# Reviewing an antibody Fv against a RecA/RadA recombinase domain

## The target and its site

The target is a RecA/RadA recombinase from Actinomycetes, and the sequence used may be only one domain of it. Recombinases of this family are best known for pairing and exchanging DNA strands.

Target sequence: MATNEVFRDADHLTLPVAEGVKSGAPVTVGSLVGVAITDRADDGTATVRLKGASLLPVTGGGITQVGTPVYITSAGALNITATDNTLFGYALATKSSGSAEIPVRIAQV

The binder is an antibody Fv, made of a heavy variable domain (VH) and a light variable domain (VL).

Starting Fv: VH: QVQLQQSGAELVKPGASVKLSCKASGYTSIEYAMNWVRQRPEQGLEWIGWIISYIGLIQYNEKFKGKATLTTDTSSSTAYMQLSRLTSEDSAVYFCARWEFKTQSSYWGQGTLVTVSA VL: DIVMTQSPATLSVTPGDRVSLSCRASQSLIEFLHWYQQKSHESPRLLIKYATTLESGIPSRFSGSGSGSDFTLSINSVEPEDVGVYYCQNVFTGTKTFGAGTKLELK

Predicted structure:
């Protein structure tokens, strides 16, 4: 993260998001990943935070090490399977197999 | 086994601030979120927010932004919640509730009664 | 915020009854919902995590079902000690909102 950024609001951008996106949801916008911080508006956009970390719902197998890659499916679900999914970020806690809410650092693109 | 001990009851005047504490003993894992929950008399549970101290991450219920401030002191295994500009509507029992990430288990303190009275 | 609607508000039962408590969310939570029990003058206790997983130490007469936006807590044979208020909680995203609770009482 660069402290010399000319435009700090580039970490929070109003971007087109899928129908049904609500504040708090992990999202993709092309190659960008982030967390919506507003609900999807009537014009189809939401404000998306593209950095930092959030406590997020993650499914799938166990995580045994902090820093394990976390991926997002086309449906907006977070898991640890790379195949057919987009890198979303990195786990900041371990978890057993199954559903868990854990902190995740959003990947910088 | 984690045990949470909360600070004692508070009787305060409108406009005052109070700082509540929640001290953990037993299990020492840092991978947890400390939640705070309000329960007003004869009413349900209201989630205030959580803090994850080892990564410096905090989330507030928007209703409580500016009202509640969450902090921790890791050296004493104590979480704090400061409540500001108290009114009679803030009279309630306040719980701390620890969520352990590794086990996905919840541990609750005994609650602290705050009474705001003129 | 996600609205959590619990029904009924009060449920009067006889020991041995099978009961079901409903929780409906204003949007899909997938399975990211917890159930709590609060007995009089006590702190809440986690019963069911992630809609269906029984917390360690909770009697097997409790079970959870549902996904998406409709969830049910079931007690297959109510005991007198089960009297209290039952809350569901959104733990999917956003505000971790509780439902208003269902009070379980004996007839």
């Amino acid at each position: 993260m660069a402290t010399n950024e000319v435009f700090r609001d580039a970490d929070h951008l109003t971007l087109p998001v899928a129908e049904g996106v609500k504040s708090g949801a992990p999202v993709t916008v092309g190659s960008l990943v982030g967390v919506a911080i507003t609900d999807r508006a009537d014009d189809g956009t939401a404000t998306v935070r593209l950095k930092g970390a959030s406590l997020l719902p993650v499914t799938g197998g166990g995580i045994t090490q902090v820093g394990t890659p976390v991926y997002i499916t086309s449906a907006g679900a977070l898991n640890i399977t790379a195949t057919d999914n987009t890198l979303f970020g990195y786990a900041l806690a371990t978890k057993s197999s199954g559903s868990a809410e854990i902190p995740v650092r959003i990947a910088q693109v | 086994q984690v045990q949470l001990q909360q600070s004692g009851a508070e009787l305060v005047k409108p406009g005052a601030s109070v700082k509540l504490s929640c001290k953990a003993s037993g299990y020492t894992s840092i991978e947890y979120a400390m939640n705070w929950v309000r329960q007003r008399p004869e009413q349900g549970l209201e989630w205030i927010g959580w803090i994850i101290s080892y990564i410096g991450l905090i989330q507030y219920n928007e209703k409580f932004k500016g009202k509640a401030t969450l902090t921790t002191d890791t050296s004493s295994s104590t979480a704090y919640m400061q409540l500001s500009r108290l009114t009679s509507e803030d009279s309630a029992v306040y719980f701390c509730a620890r969520w352990e990430f590794k086990t996905q288990s919840s541990y609750w303190g005994q609650g602290t009664l705050v009474t705001v009275s003129a | 915020d996600i609205v959590m609607t619990q029904s009924p508000a009060t449920l009067s039962v006889t020991p041995g009854d099978r009961v079901s408590l409903s929780c409906r969310a204003s949007q899909s939570l997938i399975e990211f919902l917890h159930w709590y029990q609060q007995k009089s003058h006590e702190s809440p206790r986690l019963l069911i995590k992630y809609a269906t997983t029984l917390e360690s130490g909770i009697p097997s007469r409790f079970s959870g079902s549902g996904s998406g936006s409709d969830f049910t807590l079931s007690i297959n044979s109510v005991e007198p000690e089960d009297v209290g208020v039952y809350y569901c909680q959104n733990v999917f995203t956003g505000t971790k909102t509780f439902g208003a609770g269902t009070k379980l009482e004996l007839k």

Numbering runs sequentially along each chain and follows no antibody scheme. Binder residues carry a VH or VL label; residues without one belong to the target.

Every structure and every effect on binding described here is a model's reasonable guess, not a laboratory measurement.

The site combines strand residues (Gly24, Ala53 to Leu55, Pro57, Val58, Ala77, Ala100 to Pro103) with loop residues (Lys22, Ser23, Thr59, Val66, Leu92 to Ser96, Ser99). Much of it is small or nonpolar, with positive charge at Lys22 and Lys95 and negative charge at Glu101. In the starting model, VH covered Leu55, Pro103 and the Leu92 to Thr94 stretch, while VL covered Pro57, Ser99 and the edge near Ser23. Each variant below is compared with the incumbent, the best design up to that point.

## The aromatic side chains over Leu55, Pro57 and Ser99

The first variant combined VH Trp50Gln with VL Phe32Trp/Tyr50Phe. VH Trp50 lay against Leu55, VL Phe32 covered Pro57, Thr59 and Ser99, and VL Tyr50 touched Ser99 and Ala100 while hydrogen-bonding to the backbone of Glu101. Together the mutations were predicted to be damaging, and the starting design stayed the incumbent. VL Trp32 reached further, onto Val58 and Ala100, but VH Gln50 only grazed Leu55 and VL Phe50 lost the hydrogen bond. Phenylalanine lacks tyrosine's hydroxyl, which probably explains that loss, though the three effects cannot be separated.

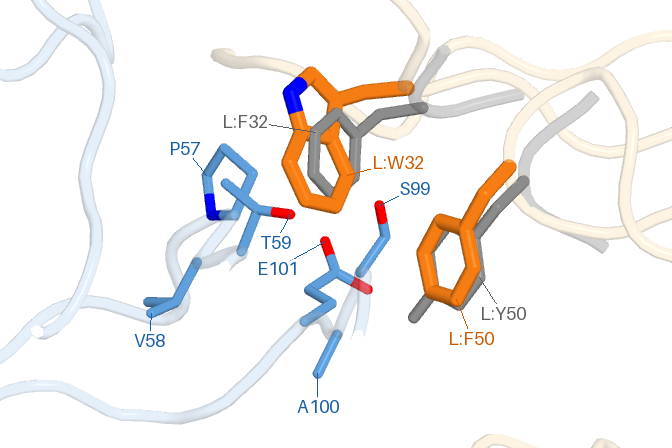
VL Phe32Trp and Tyr50Phe beside Pro57, Val58, Thr59, Ser99, Ala100 and Glu101, with the old side chains in gray, the new ones in orange and the target's residues in blue. Here and below, any dashes link polar atoms that lie close in one sampled model; a bond that most other predictions lack is treated as absent in the text.

## The Thr94 to Ser96 loop and the Ser23 edge

The next variant carried VH Lys102Ser and VL Gly94Lys. VH Lys102 had made only slight contact with Thr94 and Ser96, and VL Gly94 only slight contact with Ser23 and Gly24. Predicted affinity rose, and this variant became the incumbent. The backbone of VH Ser102 now paired with that of Ser96, and VL Lys94 hydrogen-bonded to Ser23. VL Gln27 and VL Thr93 gave up their contacts with Lys22 and Gly24. The new polar contacts probably outweighed those losses, but the pair shares the credit.

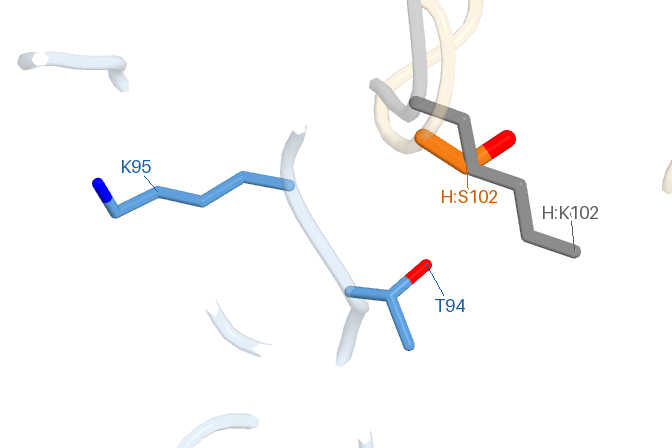
VH Lys102Ser near Thr94 and Lys95.

VH Glu31Gln was then joined with VL Ile30Arg. VH Glu31 sat against Ala93 and hydrogen-bonded to both the side chain and the backbone of Thr94; VL Ile30 had no steady target contact. Computed binding went up again, and the variant was carried forward. VH Gln31 kept every contact of the glutamate without its charge, while VL Arg30 lightly touched Pro57, Thr59 and Ala77. These small changes do not clearly explain the gain.

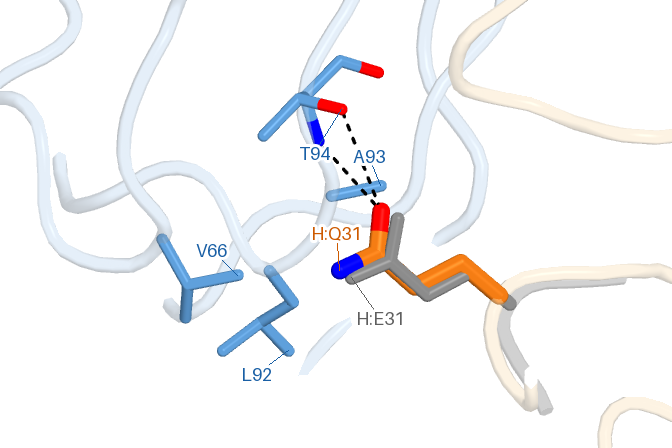
VH Glu31Gln beside Val66, Leu92, Ala93 and Thr94.

VH Tyr32Ala and VL Leu29Val came next, at two positions with no steady target contact. The combination was nonetheless predicted to be strongly deleterious, and the incumbent stood. Neither new residue touched the target, and VH Leu57 moved from Ala53 to Leu55. Losing a large aromatic ring may have weakened support for neighboring loops, but the contacts do not show it.

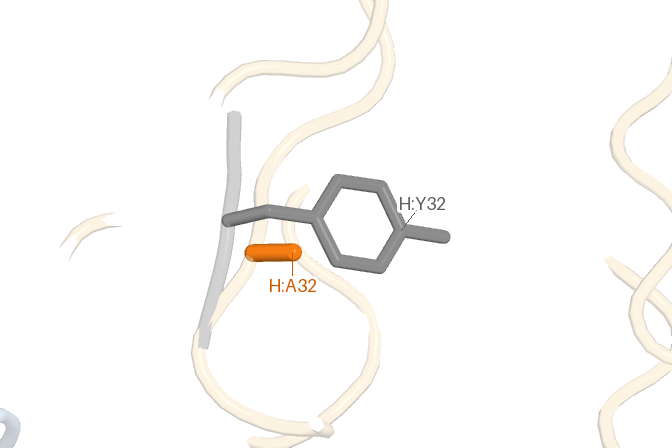
VH Tyr32Ala, with no target residue close enough to be drawn.

## The nonpolar patch from Leu92 to Pro103

One variant changed three contact residues: VH Ile55Arg/Gln104Val and VL Lys94Asn. VH Ile55 packed against Leu92 and Pro103, VH Gln104 against Ala100, and VL Lys94 against Ser23 and Gly24, with a hydrogen bond to Ser23. Predicted binding was sharply reduced, so nothing was carried forward. The complex could not be modelled reliably, which leaves no new contacts to interpret. A charged arginine in place of isoleucine on a nonpolar patch is one plausible cause.

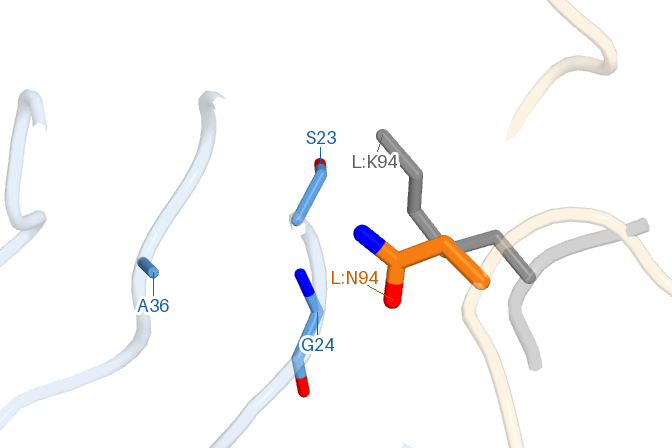
VL Lys94Asn near Ser23, Gly24 and Ala36.

Another variant brought together VH Tyr54Ile/Phe101Arg and VL Phe32Asp. VH Tyr54 hydrogen-bonded to the backbone of Leu92. VH Phe101 filled the space among Leu55, Ala93, Ile102 and Pro103, and VL Phe32 covered Pro57, Ser99 and Ala100. Predicted affinity fell steeply, and the incumbent was kept. Again the model gave no dependable arrangement. Two aromatic rings on nonpolar surface had become charged groups, a likely but unisolated reason.

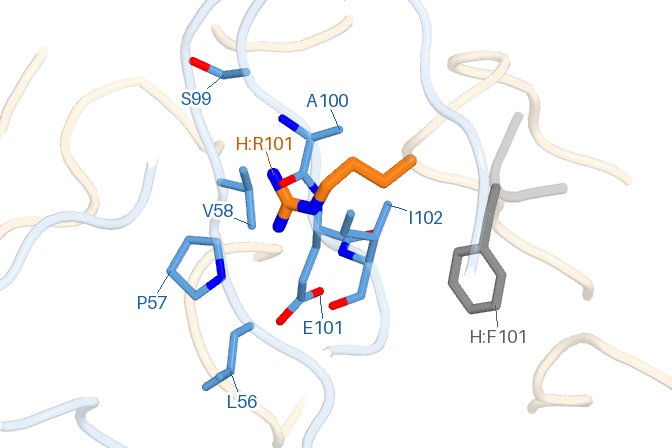
VH Phe101Arg, laid onto the earlier design's pose, near Leu56, Pro57, Val58, Ser99, Ala100, Glu101 and Ile102.

VL Phe32Val/Phe92Ile replaced both light-chain aromatics, the second of which rested on Pro57. Computed binding went down by a large margin, leaving the incumbent in place. VL Val32 held only Pro57, VL Ile92 merely skimmed Gly24, and VL Glu31 lost its contacts with Ser99. VL Gln27 regained Lys22, and the backbone of VH Ser102 gained a hydrogen bond to Ser96. The smaller aliphatic side chains probably covered too little surface.

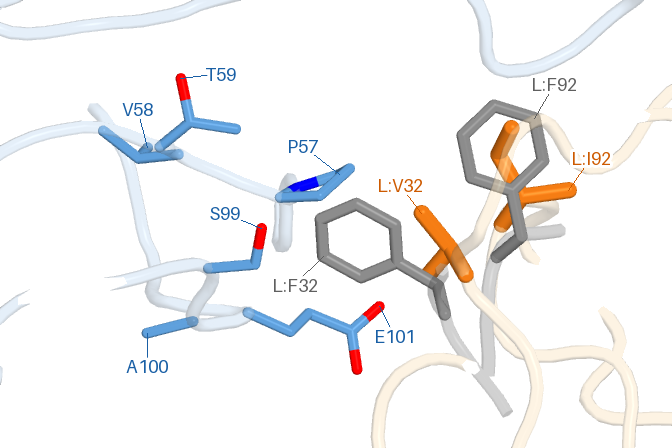
VL Phe32Val and Phe92Ile beside Pro57, Val58, Thr59, Ser99, Ala100 and Glu101.

VH Ile55Val/Phe101Gly trimmed two neighbors on the nonpolar patch, where VH Ile55 touched Leu92 and Pro103 and VH Phe101 had its four partners. The variant was predicted to be severely damaging and was not adopted. VH Val55 kept Leu92 but lost Pro103, VH Gly101 made only faint contact with Thr94, and the backbone pairing of VH Ser102 with Ser96 disappeared. Glycine has no side chain to replace the lost ring, probably a major part of the drop.

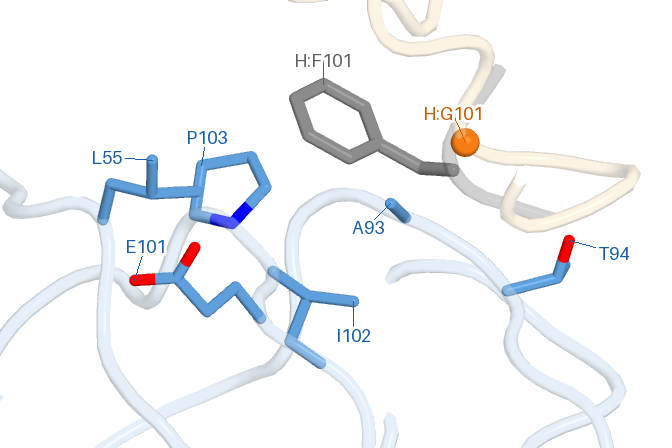
VH Phe101Gly near Leu55, Ala93, Thr94, Glu101, Ile102 and Pro103.

VH Leu57Phe/Ser102Asp altered the residue against Ala53 and the one paired with Ser96 through its backbone. Predicted binding was heavily reduced, and the incumbent remained. No trustworthy placement emerged, so the contacts cannot say whether the added bulk, the added charge or both were responsible.

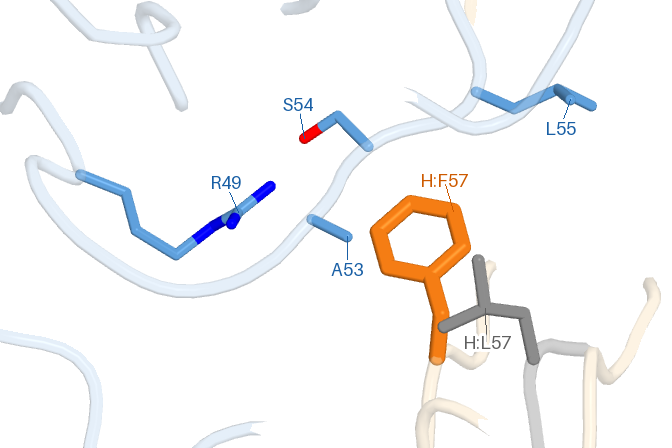
VH Leu57Phe near Arg49, Ala53, Ser54 and Leu55.

## The light-chain edge from Ser23 to Glu101

VL Tyr50Leu/Lys94Arg changed a residue that touched Ser99 and Ala100 and hydrogen-bonded to the backbone of Glu101, along with the lysine at Ser23 and Gly24. The pair was predicted to be tolerated, with binding essentially unchanged, and the incumbent was retained. VL Leu50 kept only Ser99, while VL Arg94 kept its hydrogen bond to Ser23 and its contact with Gly24. VH Gln104 gained a hydrogen bond to the backbone of Glu101, and the backbone of VH Ser102 gained one to Ser96. These gains may have offset the loss at VL 50.

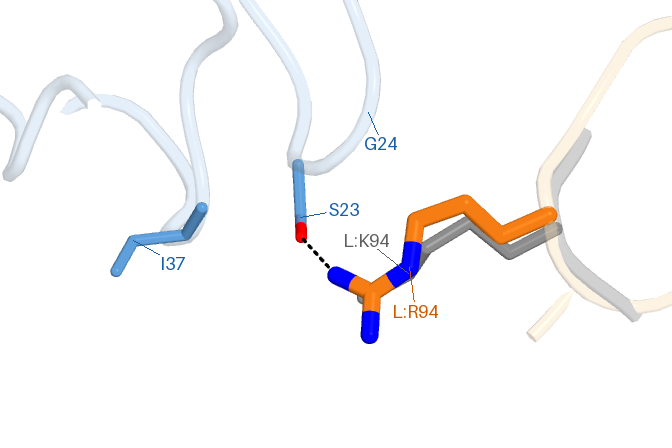
VL Lys94Arg near Ser23, Gly24 and Ile37.

VH Ser102Asn was paired with VL Phe32Ser, at the Ser96 backbone contact and the ring over Pro57, Ser99 and Ala100. Predicted affinity dropped far below the incumbent, which stayed. VH Asn102 added a hydrogen bond to Thr94 and another from its backbone to Ser96, and VL Arg30 gained one to the backbone of Ala75. VL Ser32, however, scarcely met Pro57. A small polar side chain is a poor substitute for an aromatic ring there, which probably outweighed the new hydrogen bonds.

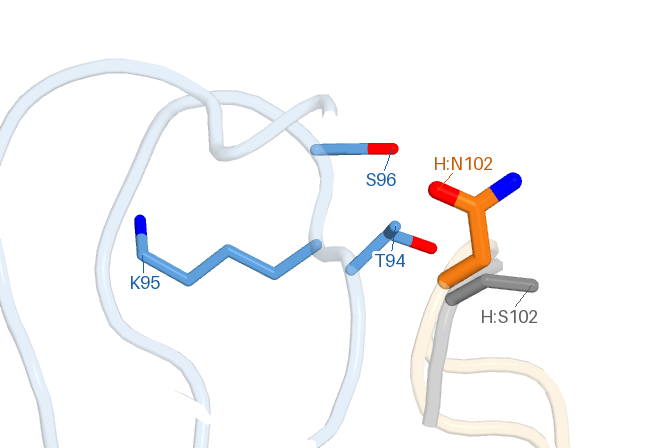
VH Ser102Asn beside Thr94, Lys95 and Ser96.

VH Tyr54Arg/Leu57Phe with VL Phe92Trp affected the hydrogen bond to Leu92's backbone and the contacts with Ala53 and Pro57. The combination was predicted to be highly deleterious, and the incumbent was unchanged. Without a reliable model of the complex, the loss cannot be assigned to any one mutation.

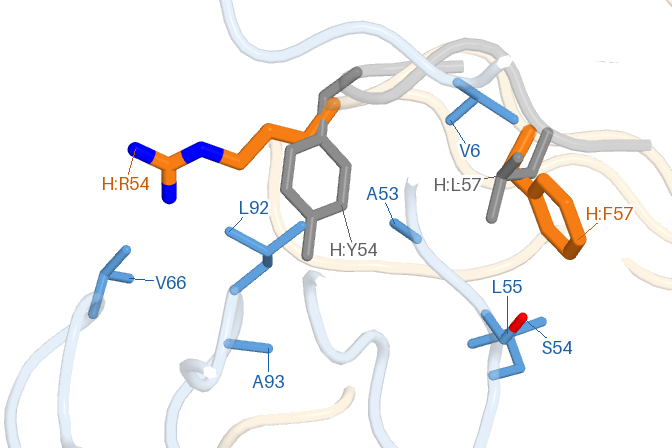
VH Leu57Phe and Tyr54Arg near Val6, Ala53, Ser54, Leu55, Val66, Leu92 and Ala93.

## The loop from Leu92 to Ser96

VH Gln31Tyr/Ser102Asn and VL Val91Asp came together. VH Gln31 held Ala93 and Thr94, VH Ser102 paired with Ser96, and VL Val91 lay only lightly against Glu101. Predicted binding was reduced, and the incumbent held. VH Tyr31 packed against Val66 and Ala93 but lost the hydrogen bonds to Thr94, although VH Asn102 formed one there. VL Asp91 placed a negative charge close to Glu101, and that repulsion is a likely contributor.

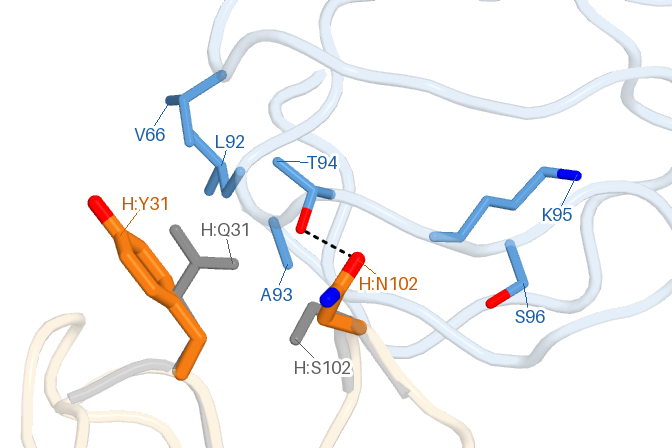
VH Gln31Tyr and Ser102Asn beside Val66, Leu92, Ala93, Thr94, Lys95 and Ser96.

VH Tyr54Phe and VL Tyr50Ser each removed a tyrosine that hydrogen-bonded to target backbone, at Leu92 and Glu101 respectively. Computed binding fell a long way, and neither mutation was kept. VH Phe54 turned to Ala93 without the hydrogen bond, and VL Ser50 bonded instead to the backbone of Ser99. VH Ile55 lost Leu92, and VH Leu57 exchanged Ala53 for Leu55. The lost tyrosine contacts probably mattered, but their shares are unknown.

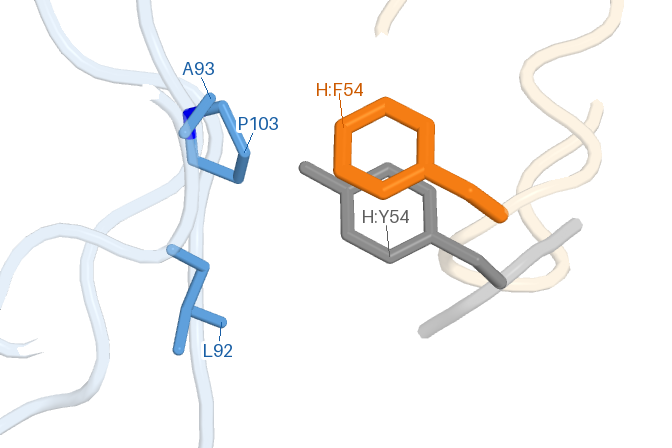
VH Tyr54Phe near Leu92, Ala93 and Pro103.

VH Ser102Lys was combined with VL Arg30Leu/Lys94Gly, which restored the starting residues at VH 102 and VL 94. The incumbent's residues there held Ser96 and Ser23, while VL Arg30 made light contacts. The variant was predicted to be damaging and was set aside. VH Lys102 only brushed Thr94, Lys95 and Ser96, VL Gly94 only Leu55, and VL Leu30 had no steady contact. VL Gln27 did recover Lys22. Placing VH Lys102 near the like-charged Lys95 was probably unhelpful.

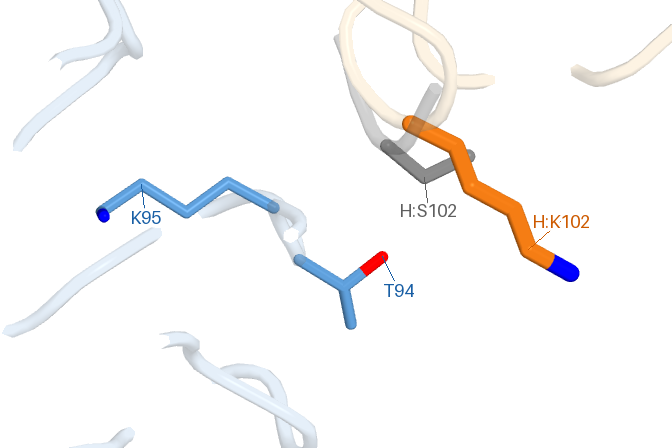
VH Ser102Lys near Thr94 and Lys95.

VH Ser102Tyr came with VL Glu31Tyr, the latter replacing a residue that packed against Ser99 and hydrogen-bonded to it. Predicted affinity was greatly lowered, and the incumbent continued. VH Tyr102 packed on Thr94 and Lys95 and kept the backbone pairing with Ser96, even adding a backbone hydrogen bond. VL Arg30 also gained Ala77, yet VL Tyr31 had no steady target contact. Losing the polar contact with Ser99 may have contributed, but the size of the drop is not fully explained.

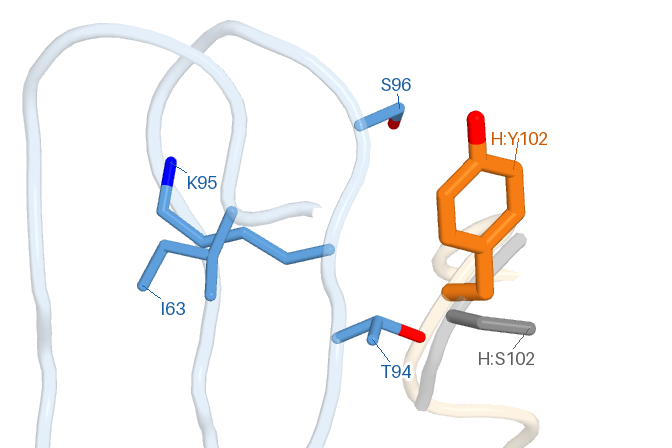
VH Ser102Tyr beside Ile63, Thr94, Lys95 and Ser96.

## The strand at Ala53 and Ser54

VH Leu57Ile/Trp99Arg/Ser106Glu changed one contact residue and two without steady contact. VH Leu57 rested on Ala53; VH Trp99 and VH Ser106 did not engage the target. The combination was predicted to be beneficial, and it replaced the incumbent. VH Ile57 packed on Ser54, VH Arg99 formed a salt bridge with Glu101, and VH Glu106 still made no steady contact. The opposite charges at VH 99 and Glu101 offer a likely reason, though no variant isolated it.

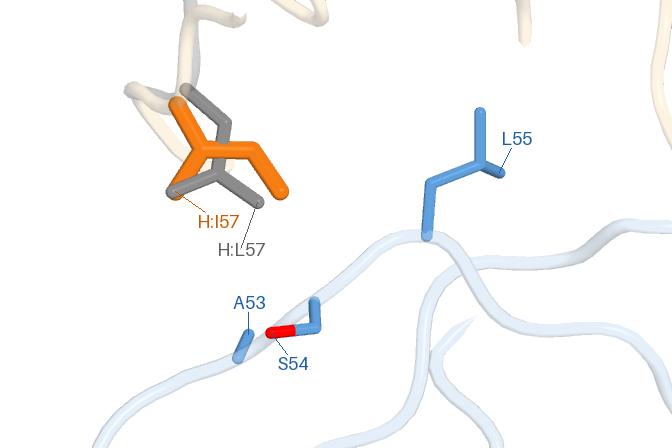
VH Leu57Ile beside Ala53, Ser54 and Leu55.

## The complete interface

That last variant was the overall best, with predicted binding far better than the starting design's. It carried VH Glu31Gln/Leu57Ile/Trp99Arg/Lys102Ser/Ser106Glu and VL Ile30Arg/Gly94Lys.

Final Fv: VH: QVQLQQSGAELVKPGASVKLSCKASGYTSIQYAMNWVRQRPEQGLEWIGWIISYIGIIQYNEKFKGKATLTTDTSSSTAYMQLSRLTSEDSAVYFCARREFSTQSEYWGQGTLVTVSA VL: DIVMTQSPATLSVTPGDRVSLSCRASQSLREFLHWYQQKSHESPRLLIKYATTLESGIPSRFSGSGSGSDFTLSINSVEPEDVGVYYCQNVFTKTKTFGAGTKLELK

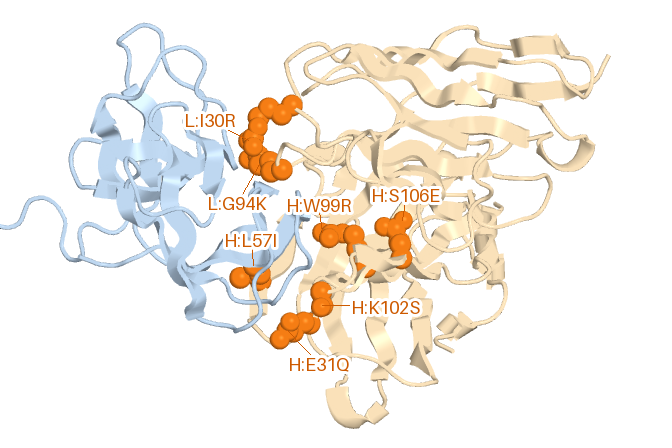
The whole final complex, with the target in pale blue, the binder in pale orange and the side chains that differ from the start as orange spheres.

## What this target wants from a binder

The predictions favored a nonpolar center. VH Phe101 spanned Leu55, Ala93, Ile102 and Pro103, and variants with arginine or glycine there did much worse. VH Ile55 belonged to the same patch, where variants with arginine or valine also fared badly. VH Trp50 covered Leu55, and the one variant with glutamine there lost ground. At VH 57, isoleucine appeared in an improved design, whereas both variants with phenylalanine lost heavily. All these changes came in combinations, so the individual effects remain uncertain.

On the light chain, the predictions favored phenylalanine at VL 32 and VL 92, over Pro57 and its surroundings. No replacement tried at either position improved binding, including larger tryptophan. Tyrosine suited VH 54, where isoleucine, arginine and phenylalanine all appeared in much poorer variants. VL 50 was less strict: leucine was tolerated alongside VL Lys94Arg, while phenylalanine and serine occurred in losing combinations.

Polar contacts suited the rim. Glutamine at VH 31 served Thr94, glutamate at VL 31 served Ser99, and lysine or arginine at VL 94 reached Ser23. Serine remained the favored choice at VH 102, since variants with lysine, aspartate, asparagine or tyrosine all did worse, even when some added contacts. Near Glu101, positive charge looked useful at VH 99 and VL 96, and negative charge at VL 91 looked best avoided.

Finally, the predictions advise care with residues that do not touch the target: the variant changing VH Tyr32 and VL Leu29 lost heavily without losing a direct contact at either position. A sensible next design would keep the nonpolar center and the tyrosine at VH 54, match charge around Glu101, and test the combined mutations one at a time.